# Mutating a minibinder against RfaH

The target is transcription antitermination protein RfaH from Burkholderiales.

Target sequence: MAMNGTTAAWYLVQTKPRQELRAVEQLRNQDFTCFLPTLAVEKLVQGKLEECVEPMFSRYLFIRLDLGRDNWSPVRSTRGVSKLVSFGGRFATLPDDCVAALQSAQEERPRRLFEPGDRVSVIQGPFAGLEGIYQMHDGEARALVLIELMNQPHKLKLAVQMLRKAA

Starting binder: MDIRRILKRIIRRLRRRYRRFKRSGSPSISSSFEEFFERFMKKIEKADDDDEDLEDLLPLLKVMLAVLERLAKRRRR

Modelled complex:
Amino acid sequence: MAMNGTTAAWYLVQTKPRQELRAVEQLRNQDFTCFLPTLAVEKLVQGKLEECVEPMFSRYLFIRLDLGRDNWSPVRSTRGVSKLVSFGGRFATLPDDCVAALQSAQEERPRRLFEPGDRVSVIQGPFAGLEGIYQMHDGEARALVLIELMNQPHKLKLAVQMLRKAA
Amino acid sequence: MDIRRILKRIIRRLRRRYRRFKRSGSPSISSSFEEFFERFMKKIEKADDDDEDLEDLLPLLKVMLAVLERLAKRRRR
């Protein structure tokens, strides 16, 4: 009846802890359009830099619903879903521009483990205990670090696993 | 854990970011986004301190901050 009189919008879904992917999968199996915002983050795995994907907002995803057309009542009972988020007595929505901005964020480069200019501590090797400034890495998990030795700056090439961010 | 103090701090930051975004943005800022943001902020101001929705408000604020940050970057690029 209300097929031509309603407009689809993005709604916010809260998932059960660490079940964002389950919730997305189960909602999509019911032919709902969903968007789970994620970030690419750089992590050190066995001495190599690896790209990992994490949810941008832990426990939250977006679902596209037309409340006047869609049979949306199964959303709350879907495995991995806790609830549709409400605020002020109505389901929370986001405009298309907002969701589009979040979707474009997934196309950005990974969040780096270290950035140029970061202060780092050396935790292994002959330079252990010293601090320096992270300059860059070479893609093979080796870092160029600027370290002051005898009151002179030196650029040292160190394995990334020998570094941690300074407090 | 004083959720009200955390919310007040984040709300102030969000309002500052929005003002900065609005001042630097061209007239091409979506009117639907402006309407949404203003209604959202009004609802927050009306929220009762004893309202059980306060803990659910934090993730909405974080989403809005992330959105504003992304919109600012796209305008610069």

Every structure here, and every verdict on whether binding rises, falls or holds, comes from computation rather than measurement.

## Trial 1: threonine in place of Ser30, leucine in place of Phe40

Q: The binder's loop residue Ser30 grazes target Asp97, while Phe40, in helix 2, rests on target Phe87. Would you rate these mutations positive, negative or null for affinity?

A: Strongly negative, most likely. No reliable bound arrangement emerges, so the starting design remains the baseline. Losing an aromatic partner for Phe87 may matter, but neither mutation is tested alone.

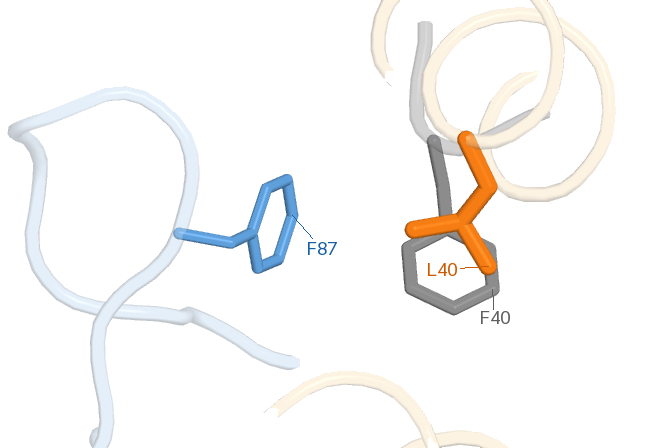
Leucine in place of Phe40 near target Phe87, with the old side chain gray, the new one orange and the target blue. Throughout, dashed lines are the polar contacts of just the one model drawn; the description keeps to bonds found in a majority of the models.

## Trial 2: tyrosine in place of Phe36 and Leu57, valine in place of Ala66, glutamine in place of Arg70

Q: Binder Phe36, in helix 2, touches target Leu94 and Pro95. In helix 3, Leu57 meets target Phe87, Ala66 meets Phe57, and Arg70 lies against Ala101 and Ala105, near the target's Arg111. Does this variant enhance binding?

A: Yes, it is predicted to, and all four mutations enter the baseline. Tyr36 hydrogen-bonds to the backbone of target Thr93, Tyr57 keeps the Phe87 contact, and Val66 reaches Leu102 as well as Phe57. Gln70 hydrogen-bonds to target Glu108 and removes a positive charge from beside Arg111. Added hydrogen bonds, fuller packing and less repulsion could all contribute.

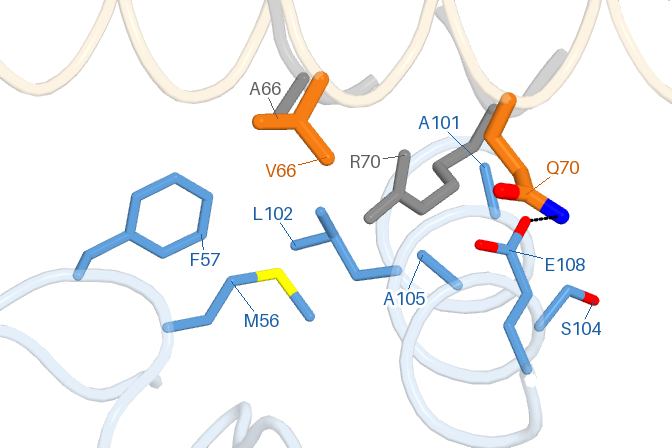
Glutamine in place of Arg70 and valine in place of Ala66, with target Phe57, Leu102 and Glu108.

## Trial 3: tryptophan in place of Tyr57, aspartate in place of Pro59, lysine in place of Leu60, alanine in place of Gln70

Q: Along binder helix 3, Tyr57 touches target Phe87, Pro59 touches Tyr60, Leu60 sits against Leu12, Phe87 and Ala92, and Gln70 bonds to Glu108. What would you expect these mutations to do to binding, if anything?

A: Probably weaken it greatly. The model cannot place the binder with confidence, and the baseline stands. Charges at 59 and 60 would face a largely hydrophobic surface, where shedding water is costly, though the other mutations may share the blame.

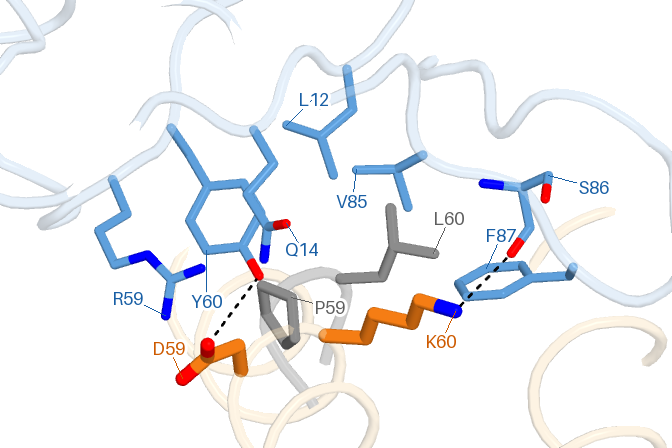
Lysine in place of Leu60 and aspartate in place of Pro59, near target Leu12, Tyr60 and Phe87.

## Trial 4: glutamine in place of Lys43, serine in place of Asp51

Q: Binder Lys43, in helix 2, lies against target Phe87 and Gly88, while loop residue Asp51 has no steady partner. In what direction, if any, would this pair move binding?

A: Upward, by prediction, and both are carried forward. Gln43 stays on Phe87, and Ser51 remains free. Elsewhere, binder Ser32 hydrogen-bonds to target Asp97, and binder Asp53 and Glu55 form salt bridges with Lys83 and Arg59, although some packing goes, including Phe40 against Phe87. The new polar links may explain the gain, but which mutation encourages them is unclear.

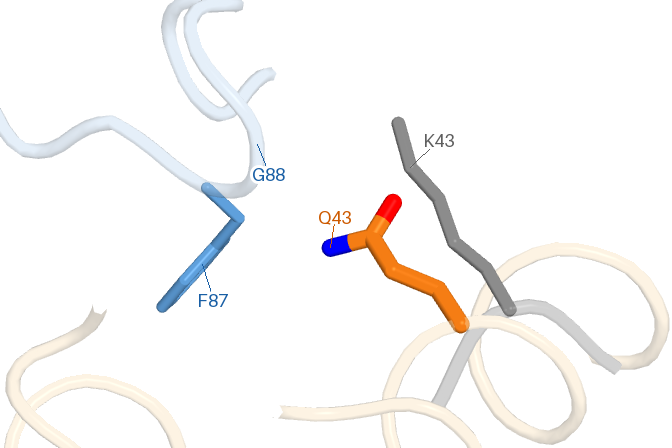
Glutamine in place of Lys43, beside target Phe87 and Gly88.

## Trial 5: arginine in place of Phe33, tyrosine in place of Glu55, leucine in place of Tyr57 and Gln70

Q: Binder Phe33, in helix 2, covers target Cys98. In helix 3, Glu55 pairs with target Arg59, Tyr57 touches Phe87, and Gln70 bonds to Glu108. Is this set positive, negative or null for affinity?

A: Negative, most likely, so the baseline is kept. Arg33 gains a salt bridge to target Asp97, and both leucines find packing, but Tyr55 has no steady partner and Leu70 cannot bond to Glu108. The binder shifts, losing its serine hydrogen bonds to Asp97 and the Asp53 bridge to Lys83. These polar losses seem to outweigh the gains.

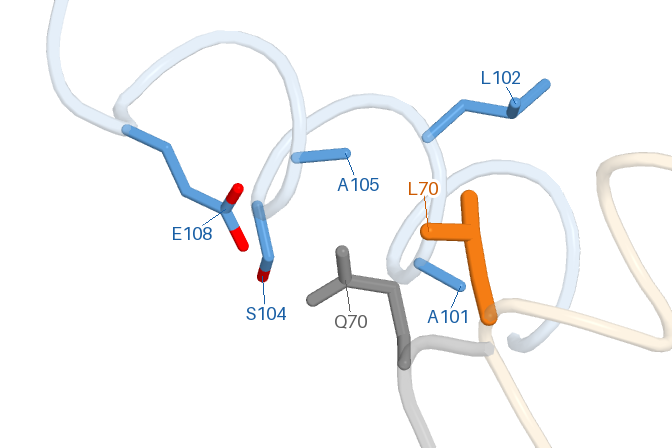
Leucine in place of Gln70, near target Ala101, Leu102, Ala105 and Glu108.

## Trial 6: phenylalanine in place of Glu52

Q: The binder's loop residue Glu52 leans on target Phe87 and hydrogen-bonds to the backbone of Gly88. Does phenylalanine here enhance binding?

A: No, it is predicted to reduce binding and is dropped. Phe52 finds no lasting contact, and the binder's Ser32, Glu55 and Asp56 lose polar links to target Asp97, Arg59 and Gln14. Glutamate probably secures this loop through a hydrogen bond that a phenyl ring cannot make.

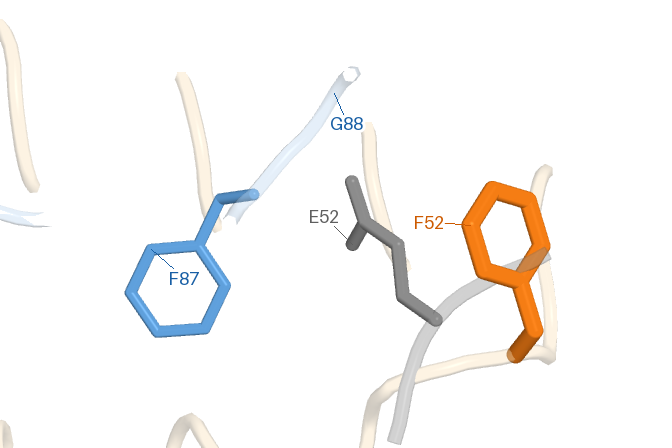
Phenylalanine in place of Glu52, with target Phe87 and Gly88.

## Trial 7: methionine in place of Phe33, histidine in place of Tyr57, leucine in place of Gln70, arginine in place of Lys73

Q: Binder Phe33 touches target Cys98, and Tyr57 touches Phe87. Late in helix 3, Gln70 and Lys73 both engage target Glu108. What, if anything, should these mutations do to binding strength?

A: Probably weaken it, leaving the baseline unchanged. The binder shifts, Met33 lies against target Asp97, and His57 adds a hydrogen bond to the Ser86 backbone. However, neither Leu70 nor Arg73 holds Glu108, and polar links to Asp97 and Lys83 break. The resemblance to trial 5 suggests a shared cause, but both trials alter positions 33, 57 and 70.

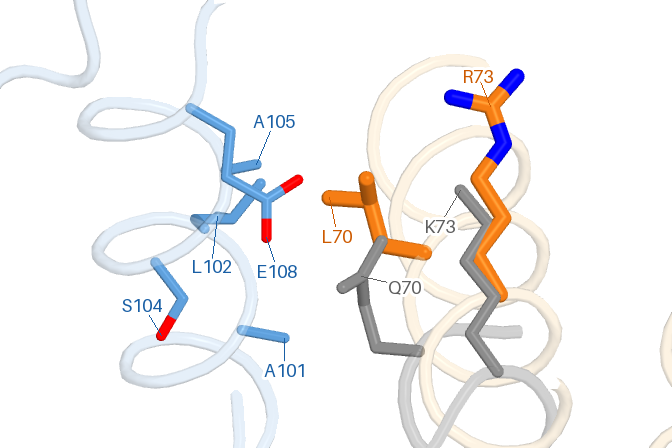
Leucine in place of Gln70 and arginine in place of Lys73, near target Ala105 and Glu108.

## Trial 8: leucine in place of Lys62, isoleucine in place of Val66

Q: In binder helix 3, Lys62 rests on target Phe57 and Val66 on Leu102. Which way, if at all, would these mutations move binding?

A: It is predicted to stay about put, and neither is kept. Both new side chains touch Phe57, and Ile66 retains Leu102, but binder Gln70 loses its packing on Ala101 and Ser104. The gain and loss may cancel.

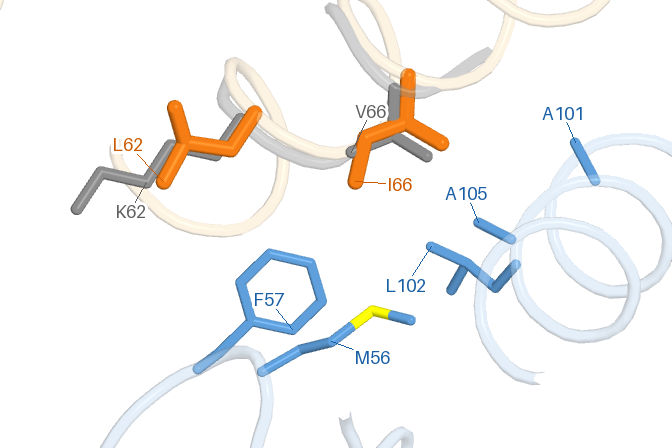
Isoleucine in place of Val66 and leucine in place of Lys62, beside target Phe57 and Leu102.

## Trial 9: tyrosine in place of Asp53, phenylalanine in place of Asp56

Q: Binder Asp53, in a loop, and Asp56, in helix 3, both form salt bridges with target Lys83. Asp56 also hydrogen-bonds to Gln14 and Tyr60. How would you rate this pair for affinity: positive, negative or null?

A: Strongly negative, most likely, and the baseline stays. The binder shifts and Tyr53 has no steady partner. Phe56 sits against target Gln14, Lys83 and Val85, with a backbone hydrogen bond to Tyr60. Neither ring can balance the charge of Lys83, which probably accounts for much of the drop.

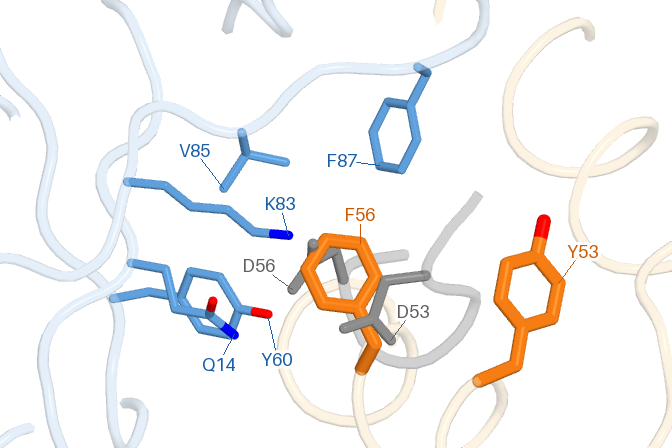
Phenylalanine in place of Asp56 and tyrosine in place of Asp53, near target Gln14, Tyr60 and Lys83.

## Trial 10: glutamate in place of Arg74

Q: Binder Arg74, near the end of helix 3, only brushes target Ser104. Does reversing its charge enhance binding?

A: No, predicted binding is essentially unaltered, so arginine stays. Glu74 hydrogen-bonds to Ser104 and packing on target Phe87 grows, but polar links to Lys83, Arg59 and Gln14 are lost, perhaps offsetting these gains.

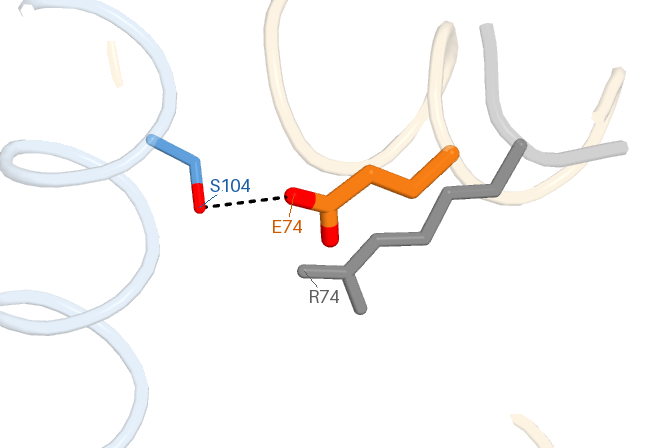
Glutamate in place of Arg74, beside target Ser104.

## Trial 11: alanine in place of Val63

Q: Binder Val63, midway along helix 3, nestles among target Phe57, Leu94 and Leu102. What would you expect a smaller side chain to do to binding, if anything?

A: Probably strengthen it, and Ala63 joins the baseline. It still touches Leu94 and Leu102. Binder Pro59 now reaches target Leu12, Leu60 reaches Leu94, and Gln43 hydrogen-bonds to the Phe87 backbone. Alanine may let the helix settle more snugly, and it also favors helical structure more than valine does.

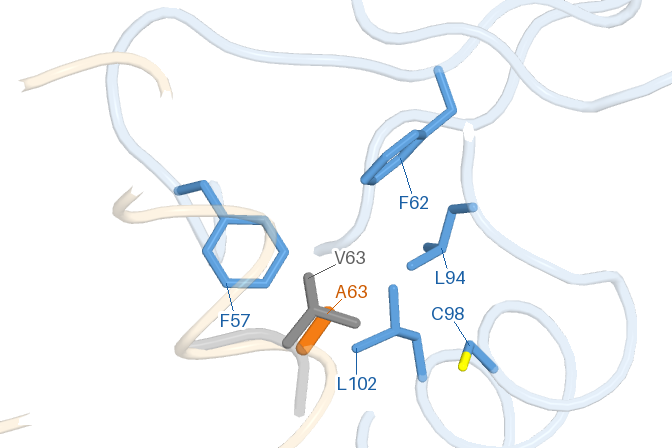
Alanine in place of Val63, among target Phe57, Leu94 and Leu102.

## Trial 12: aspartate in place of Ala72, glutamine in place of Arg77

Q: Neither Ala72, in binder helix 3, nor Arg77, at its tail, has a steady target contact. In what direction, if any, would these mutations move binding?

A: In no clear direction, by prediction, so the baseline holds. Both positions stay clear of the target, which likely explains the tolerance, although binder Gln43 loses its hydrogen bond to Phe87.

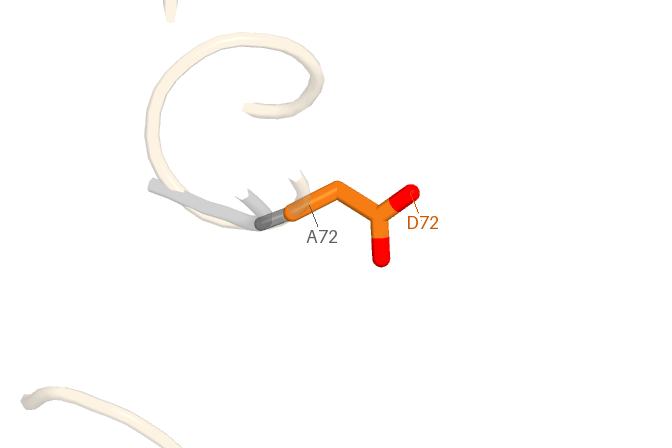
Aspartate in place of Ala72, with no target residue near enough to draw.

## Trial 13: glycine in place of Ser30

Q: In the baseline, binder loop residue Ser30 hydrogen-bonds to target Asp97. Is glycine here positive, negative or null for affinity?

A: Null, most likely, and serine is retained. The hydrogen bond disappears and packing along binder helix 3 rearranges a little. This bond seems dispensable, perhaps because binder Ser32 also engages Asp97.

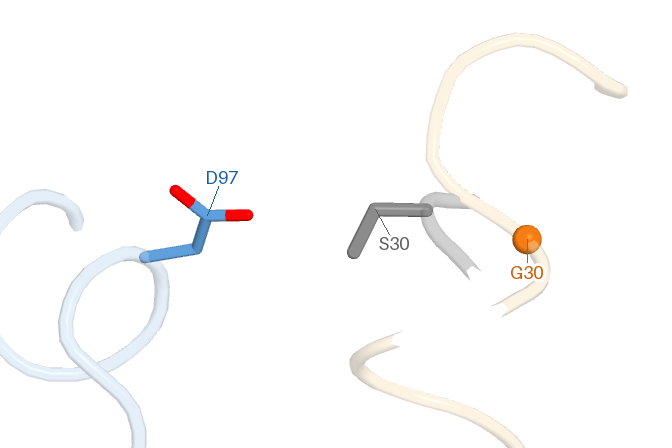
Glycine in place of Ser30, near target Asp97.

## Trial 14: asparagine in place of Lys62

Q: Binder Lys62, in helix 3, lies against target Phe57. Does the asparagine variant enhance binding?

A: No, modelled binding is about the same, and the baseline is unchanged. Asn62 touches Phe57 too. Together with leucine in trial 8, this suggests that the contact needs no particular chemistry.

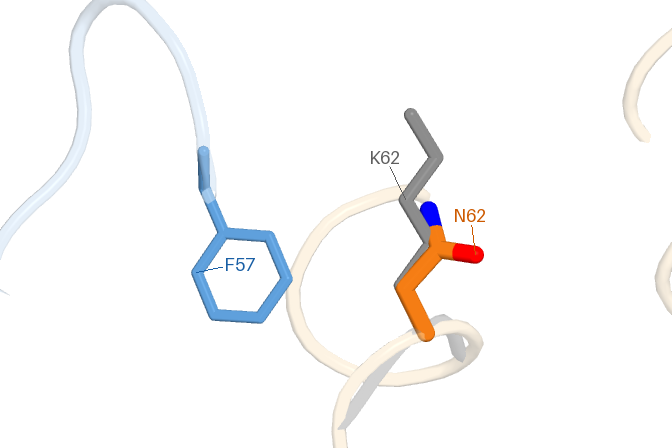
Asparagine in place of Lys62, against target Phe57.

## Trial 15: phenylalanine in place of Tyr36 and Tyr57, aspartate in place of Pro59, alanine in place of Arg74

Q: Binder Tyr36 bonds to the backbone of target Thr93 and covers Leu94 and Pro95. Tyr57 touches target Phe87, Pro59 meets Leu12, Phe57 and Tyr60, and Arg74 is free. What effect on binding, if any, would you expect?

A: Probably a large weakening. No dependable complex is predicted, and the mutations are discarded. Phe36 cannot make the Thr93 bond, yet the starting design docks with that residue. Asp59, shared with trial 3, is a likelier suspect because it puts a charge against hydrophobic groups, though it is never isolated.

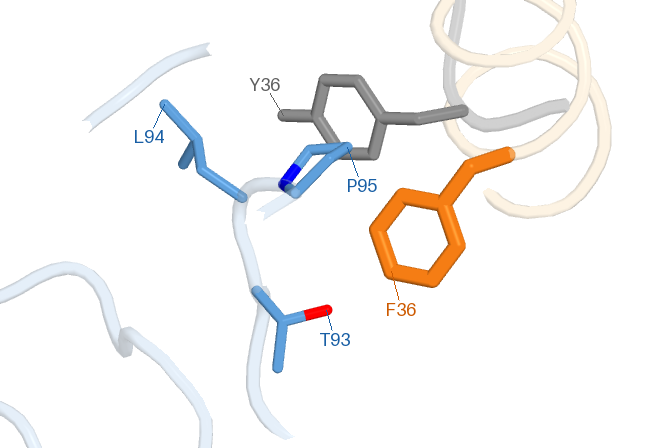
Phenylalanine in place of Tyr36, near target Thr93, Leu94 and Pro95.

## The resulting design

The best design is the baseline from trial 11, which also carries the mutations of trials 2 and 4. It is predicted to bind far better than the start.

Final binder: MDIRRILKRIIRRLRRRYRRFKRSGSPSISSSFEEYFERFMKQIEKADDDSEDLEDYLPLLKAMLVVLEQLAKRRRR

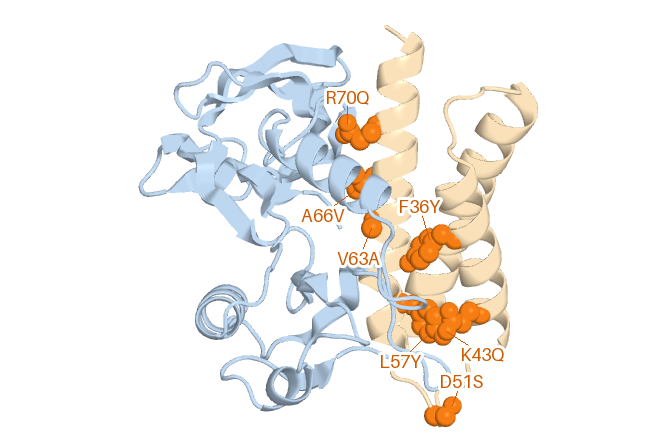
The final complex, with the target pale blue, the binder pale orange and side chains that differ from the start as orange spheres.

## What this target wants

The predictions favor a close-fitting hydrophobic center. Binder Pro59, Leu60, a small Ala63, Val66 and Val67 cover target Leu12, Phe57, Leu94, Cys98 and Leu102. Binder Phe33 and Tyr36 add rings against Cys98 and the stretch from Thr93 to Pro95, while Gln43 and Tyr57 flank target Phe87.

Around this center, they favor matched polar groups: binder Glu52 for the Gly88 backbone, acidic residues at 53 and 56 for Lys83, Glu55 for Arg59, and Gln70 and Lys73 for Glu108. Many of these preferences rest on grouped mutations. Binder positions 30, 62, 72, 74 and 77 appear tolerant.

The predictions argue against charges at binder positions 59 and 60, extra bulk at 63, and aromatic rings replacing the acidic residues from 52 to 56.